# Nanobody variants against the peroxide stress protein YaaA

Target, YaaA from Actinomycetes: MLLLLPPSEGKFAPDYGPTLDLDRLSFPELNQARSKVLSALMEVSRREDAAQSLNVGAKGAKEIIAQRDILTAPCAPARQIYTGVLYEAAQLHQGDDVMVFSGLFGVTRGEDFIPSYRLSMNVSLPGIGPLKTFWRNELAGWMPSKTMMRQVNGSQSQTISGTCNEIAIDHCPEDAEIEDIVDLRSELYRVTGPSSTEAHTRWWNIRIVDSKNKTISHMAKHYRGLLARALLDAPSQSVDEVARTIGTVTVEPKADVCQLTLVPENL

Starting nanobody: QLQLVESGGGLVQAGGSMRLSCAASGTIDLYSMGWHRQAPGKQRELVAKIVGTSTSYDDSVKGRFTISRDNTKNTVYLQMNSLKVEDTAVYYCAAAPIIGPARMYWGQGTQVTVSS

Co-folded model of the target and the binder:
């Protein structure tokens, strides 16, 4: 099971830690793109119009100054850097396997060491253009599930193609199982989506609404975090069963995606 | 356990048509149904998928292949038109629960051979 998380605006700035090392981040195929964005971010952050260019209010002014020297800033695991409402509810700890999408790195794992920064996906950067378009292009055809499913020991090649003895299901290779992908990202960070070419994935879109079927944008972050925690605590249960511990669940299945609508119990 | 039996494979001339059938041992209403294929020396690949009335296709077969289902007969079909030599493979019917356990059920496969 893979959890896809958004970043948060609120971040913890570590006092101690290693400096950013792109070669230690997950998904090194993104490092050329990451380097371009880092260089553009440092350049913009030195300009007199930095706050305007980055769409940052007064609360972000210190972060703009600090990220001029982002390559020397202390880093910590991404799961500790993000402090917003979703992350307060998710209470991520070591061993929790999550993927975090961001404007600066594209995607990282929760254990990847990153600095605090201020960069929304909804800005344009010099030499990059619109950042959301940039990452959609860089991540076109990128599929994390194949890499994560196959990174376990070199012997998986003998059981490849999801082929197993369907009669003796207890002896099926791991490649015969379906990977559930649970998309907890906000729309701004949905730079990747389900693919019809993935044979062994089941994509879950999560919509959180009140009893009148209205979206609840701020409260939705809280319940997305609670759902993330519940899924991480119950890896053997199905996504719909876990979601039912939080509220009323409706599933609308489609060929590329399972649309899950959650009405939290206390709404 | 859901059991799947494919039929309708065989030899066909390039440019020709063929229809595959997949009979299920039980109700298929709550399953995602699909056709996969495996050419010699290649990995098994998803060709077409149907969930309820929603369909999706691999780009290599889009416009030529049509997946359909008859829930009253617990049967899934693959209509294959404008067949190419590259379509030669063993074709497998697959089922996965729409919700609940992340698990797949497979048929034994049927050979499709496209001659030039």

The site combines target strands carrying R202, W204, V251 and P253, helical D240, and loops around I178, A199 and A255. The nanobody's CDR3 hydrogen-bonds through its backbone to target I178, R202 and D240, while CDR2 lies along target P253 to D256. Numbering is sequential along each chain and follows no antibody scheme.

All structures and outcomes here come from a predictive model, and real binding may differ. Each step modifies the current lead, initially the starting nanobody, and is compared with it. Replacements are always in the binder.

## Step 1: I99H + G100N

In CDR3, I99 rests against target D240 and V251, and the G100 backbone hydrogen-bonds to target R202 and D240. The pair ranks worse and is dropped. The variant cannot be placed reliably, and neither replacement can be blamed separately.

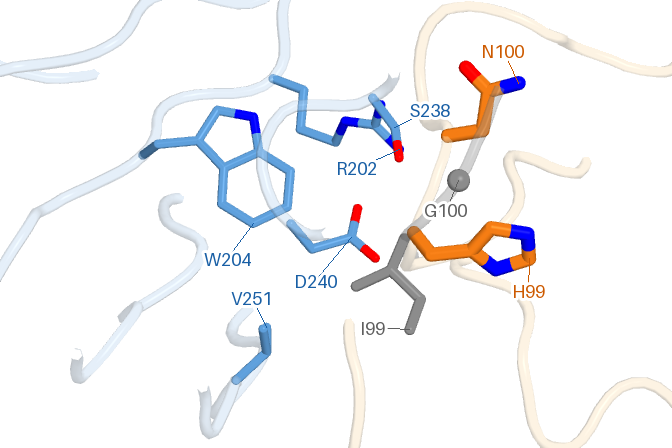
I99H + G100N overlaid on the earlier pose near target R202, D240 and V251, with old side chains gray, new ones orange and target residues blue. Each close-up shows one of several predicted models, with close polar atoms joined by dashes; some don't hold up in repeat predictions, and the text doesn't count them.

## Step 2: S56K + G100L

S56 in CDR2 hydrogen-bonds to target D256, while G100 bonds to target R202 and D240. Computed binding goes down, so the current lead stays. The pose is uncertain, though a lost serine bond or crowding by leucine could contribute.

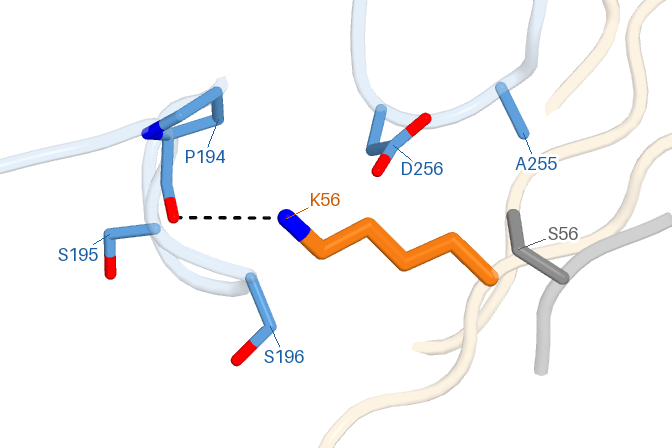
S56K near target S196, A255 and D256.

## Step 3: V51D + T55W

In CDR2, V51 lies against target P253, K254 and A255, and T55 grazes A255. This variant is expected to be a much weaker binder and is set aside. No dependable pose emerges. Burying a charge or adding a bulky ring may be responsible.

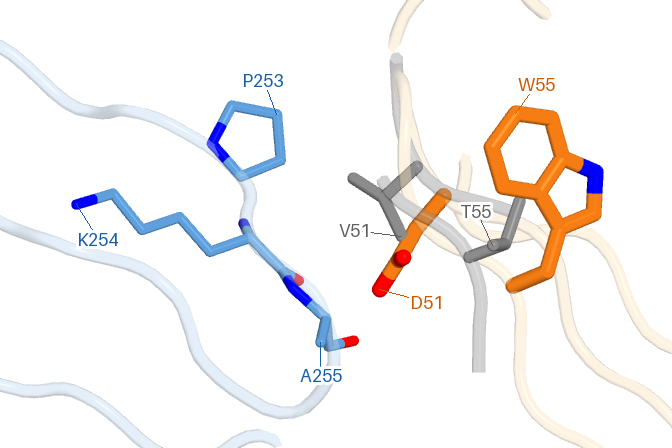
V51D + T55W beside target P253, K254 and A255.

## Step 4: I99T

I99 contacts target D240 and V251. Predicted binding is improved, and this variant becomes the current lead. T99 keeps both neighbors and adds target W204, while binder R103 gains contact with target A176. Threonine retains isoleucine's branching near the backbone but is smaller and more polar, which may suit a spot between a valine and an aspartate.

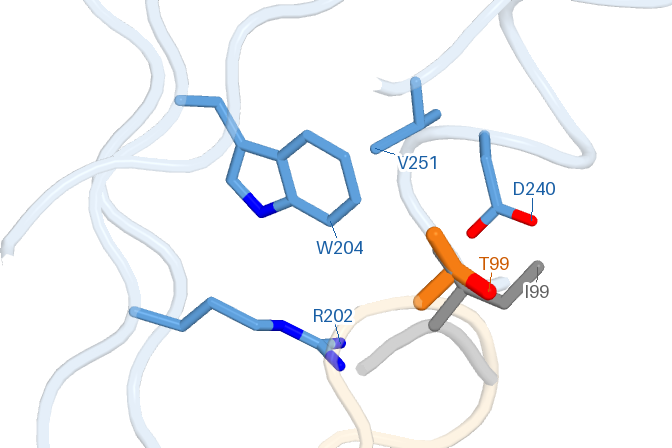
I99T among target R202, W204, D240 and V251.

## Step 5: G100N

G100 makes backbone hydrogen bonds to target R202 and D240. On its own, asparagine is computed to be strongly unfavorable and is not kept. The model finds no convincing placement, perhaps because the loop needs glycine's small size or flexibility to form those bonds.

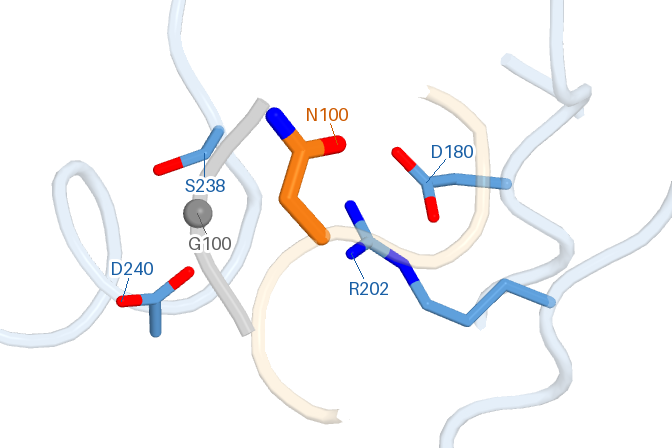
G100N overlaid on the earlier pose near target R202, S238 and D240.

## Step 6: S54I + T99D

In the current lead, S54 of CDR2 only brushes target A255, and T99 meets target W204, D240 and V251. The pair ranks far worse and is discarded. Its contacts are unresolved. Repulsion between binder D99 and target D240 is plausible, but this step cannot separate the replacements.

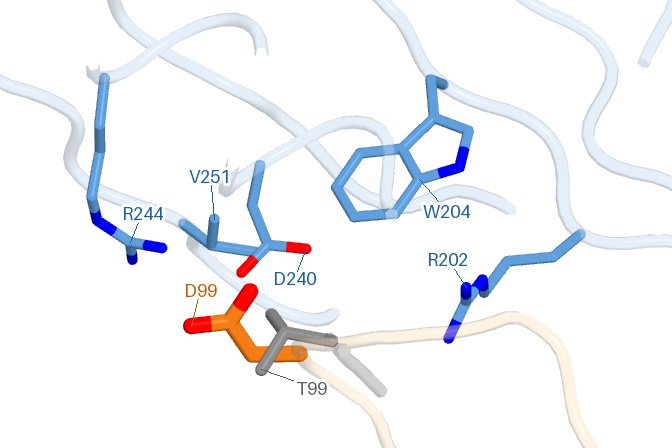
T99D overlaid on the earlier pose near target W204, D240 and V251.

## Step 7: P97N + P101S

In CDR3, the P97 backbone hydrogen-bonds to target R202, and P101 lightly touches target R202 and S238. Predicted binding is reduced, so both prolines stay.

N97 and S101 preserve those contacts, but the pose shifts. Binder A96 gains target I178, while binder R103 and M104 lose target A176, including the M104 backbone bond. One or both prolines may hold the loop in shape.

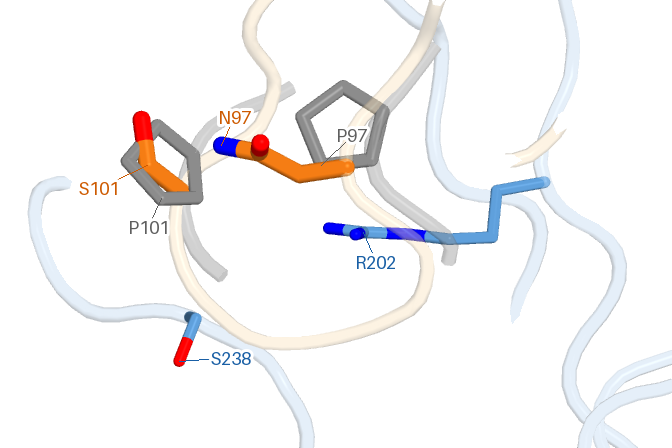
P97N + P101S beside target R202 and S238.

## Step 8: M104I

M104 in CDR3 touches target A176, I178 and H200, and shares a backbone hydrogen bond with A176. Isoleucine is computed to be unfavorable and is dropped. I104 contacts only I178. Binder R103 also loses target A176, and the framework's R44 salt bridge and W106 hydrogen bond to target D175 disappear. Branching close to the backbone may disturb the pairing with this target loop.

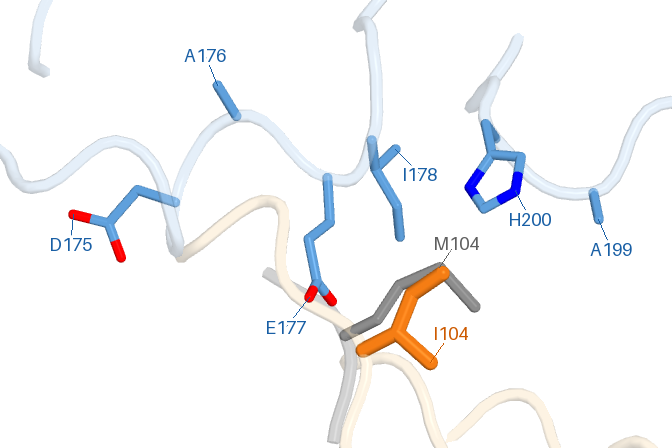
M104I near target D175, A176, I178 and H200.

## Step 9: T99D

T99 sits against target W204, D240 and V251. Computed binding goes down sharply, and threonine stays. Although the pose is unreliable, aspartate alone suffices for a large predicted loss, without the S54I of step 6. A negative charge probably fits poorly between target D240 and nonpolar neighbors.

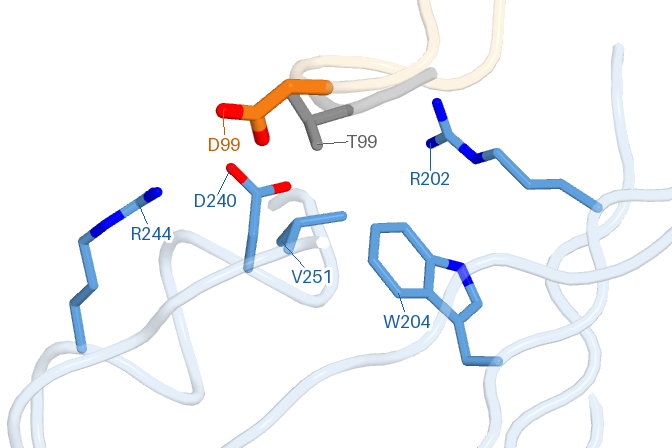
T99D overlaid on the earlier pose among target W204, D240, R244 and V251.

## Step 10: I98V + M104Y

I98 in CDR3 contacts target P253, and M104 engages target A176, I178 and H200. Predicted binding is essentially unchanged, and the current lead is retained.

V98 keeps target P253 and adds a backbone bond to target R202. Y104 touches target I178 and A199 and hydrogen-bonds to the A199 backbone, but gives up A176 and H200. Binder H36, R44 and T99 lose their contacts with target A199, D175 and W204, respectively. Gains and losses may cancel.

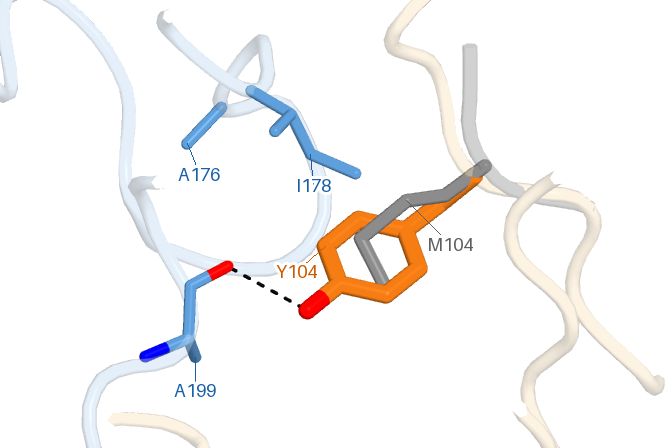
M104Y near target A176, I178 and A199, with the old binder overlaid on the new pose.

## Step 11: G100R + R103K

G100 bonds to target R202 and D240, while R103 leans on target A176. A far weaker binder is expected, and the pair is rejected. The model cannot settle on a pose. Step 5 makes the loss of glycine the likelier cause, though R103K is not tested alone.

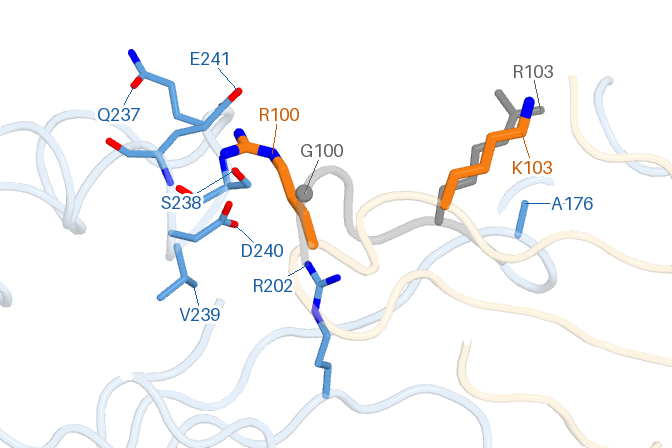
G100R + R103K overlaid on the earlier pose near target A176, R202 and D240.

## Step 12: T99N

T99 contacts target W204, D240 and V251. Asparagine ranks far worse and is not adopted. Its contacts cannot be assigned with confidence. Since asparagine is neutral, charge alone seems unable to explain this position's preferences. The branched, partly or wholly nonpolar shape of threonine and isoleucine probably matters.

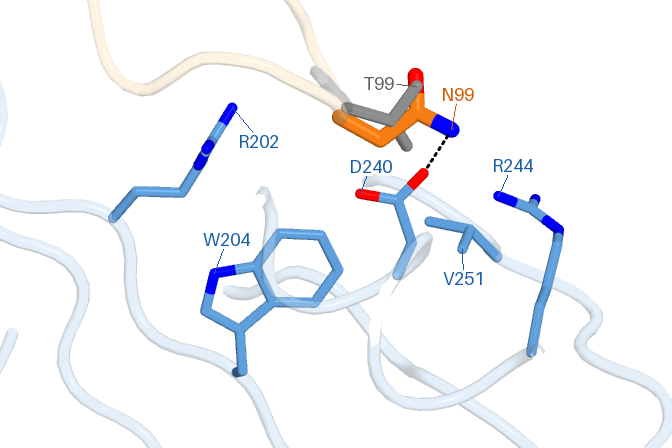
T99N near target W204, D240 and V251.

## Step 13: Y57S

Y57 in CDR2 has no consistent contact with the target. Computed binding stays about level, and the current lead keeps tyrosine. S57 makes no lasting contact either, suggesting that this side chain contributes little to the interface.

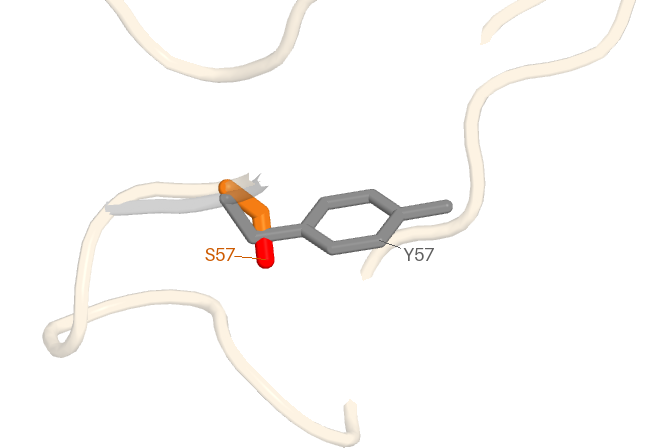
Y57S with the old binder overlaid on the new pose and no target residue close enough to draw.

## Step 14: K49H

K49 in CDR2 makes only glancing contact with target E198, A255 and D256. Predicted binding is greatly reduced, so lysine stays. No trustworthy pose results, and such light contacts do not explain the size of the loss. Lysine's positive charge may complement the nearby acids in a way that shorter, mostly neutral histidine cannot.

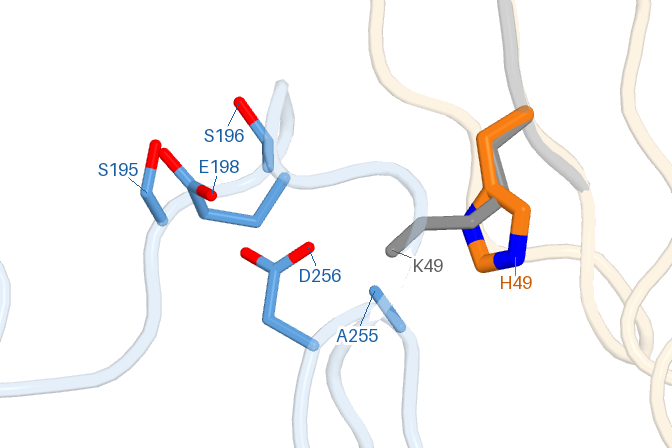
K49H overlaid on the earlier pose near target E198, A255 and D256.

## Step 15: S54Y + R103M

S54 skims target A255, and R103 contacts target A176. The pair is computed to be favorable and joins I99T in the current lead.

Y54 lies against target A255 and D256 and hydrogen-bonds to D256, while M103 spans target D175, A176 and E177. The pose shifts: binder K49 forms a salt bridge with target D256, and binder R44 and Y92 reach target P173. Binder H36, R44 and V51 lose their contacts with target A199, D175 and K254, respectively. Broader coverage of both target loops may explain the gain, but neither replacement can be credited alone.

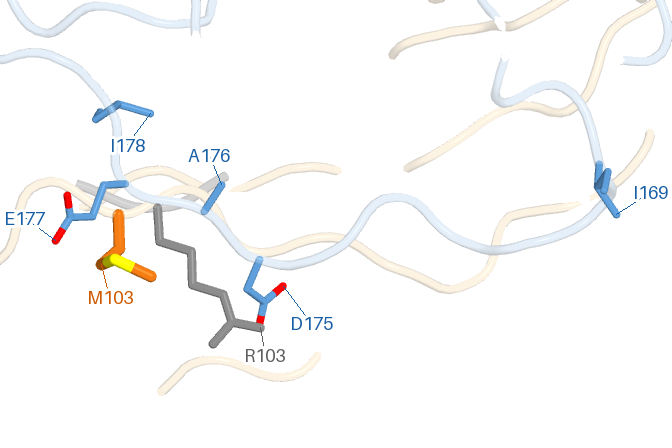
R103M alongside target D175, A176, E177 and I178.

## Step 16: A96V

A96 in CDR3 just reaches target I178. Computed binding goes up, and valine is carried forward. V96 now sits against I178, and binder P101 gains a backbone bond to target R202, although binder M104 loses its I178 contact. The larger nonpolar side chain probably fills space that alanine leaves open.

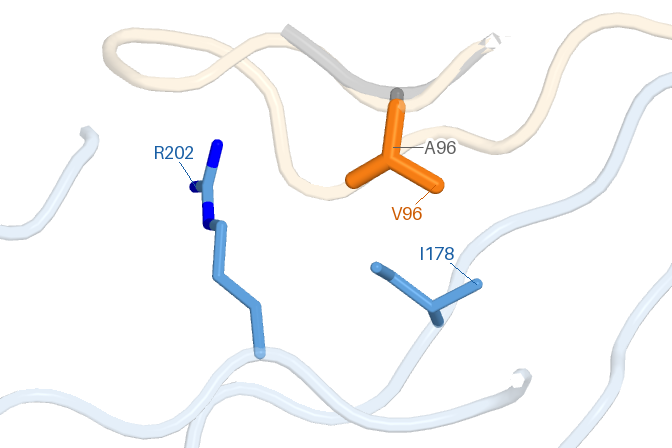
A96V near target I178 and R202, with the old binder overlaid on the new pose.

## Step 17: G100Y

G100 still hydrogen-bonds through its backbone to target R202 and D240. Tyrosine ranks far worse, leaving the current lead in place. As with every replacement tried here, the pose is uncertain, consistent with a loop that needs glycine's flexibility or has no room for a side chain.

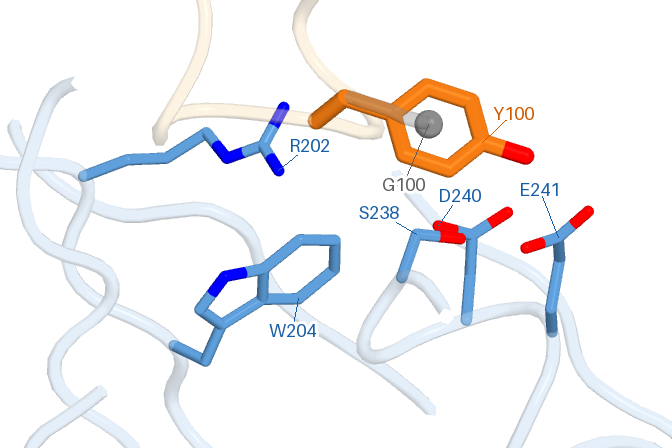
G100Y overlaid on the earlier pose near target R202, W204 and D240.

## The resulting design and what the predictions favor

The best design is that of step 16, carrying S54Y + A96V + I99T + R103M. It ranks far better than the start, and its interface is predicted with confidence.

Final nanobody: QLQLVESGGGLVQAGGSMRLSCAASGTIDLYSMGWHRQAPGKQRELVAKIVGTYTSYDDSVKGRFTISRDNTKNTVYLQMNSLKVEDTAVYYCAAVPITGPAMMYWGQGTQVTVSS

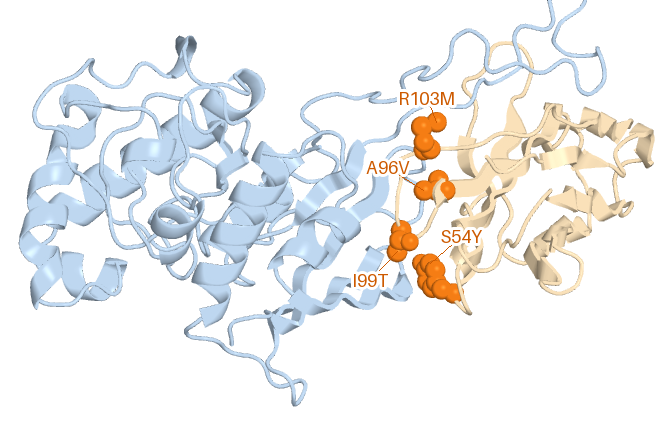
The final complex, with the target pale blue, the binder pale orange and side chains that differ from the start as orange spheres.

The predictions favor a CDR3 whose backbone bonds to the target: binder P97, G100 and P101 to R202, G100 also to D240, A102 to I178, and M104 to A176. Within that loop they favor glycine at 100, small branched threonine at 99, and valine at 96 against target I178. Methionine suits binder position 104, where tyrosine is tolerated alongside I98V.

In CDR2, they favor lysine at 49 near target D256 and retaining nonpolar V51 against target P253. Binder Y54, a hydrogen-bonding aromatic, and M103, a flexible nonpolar chain, are supported as a pair. Position 57 appears to matter little.

The predictions disfavor replacing binder G100, placing aspartate or asparagine at 99, histidine at 49 or isoleucine at 104, and making the combined changes V51D + T55W or P97N + P101S.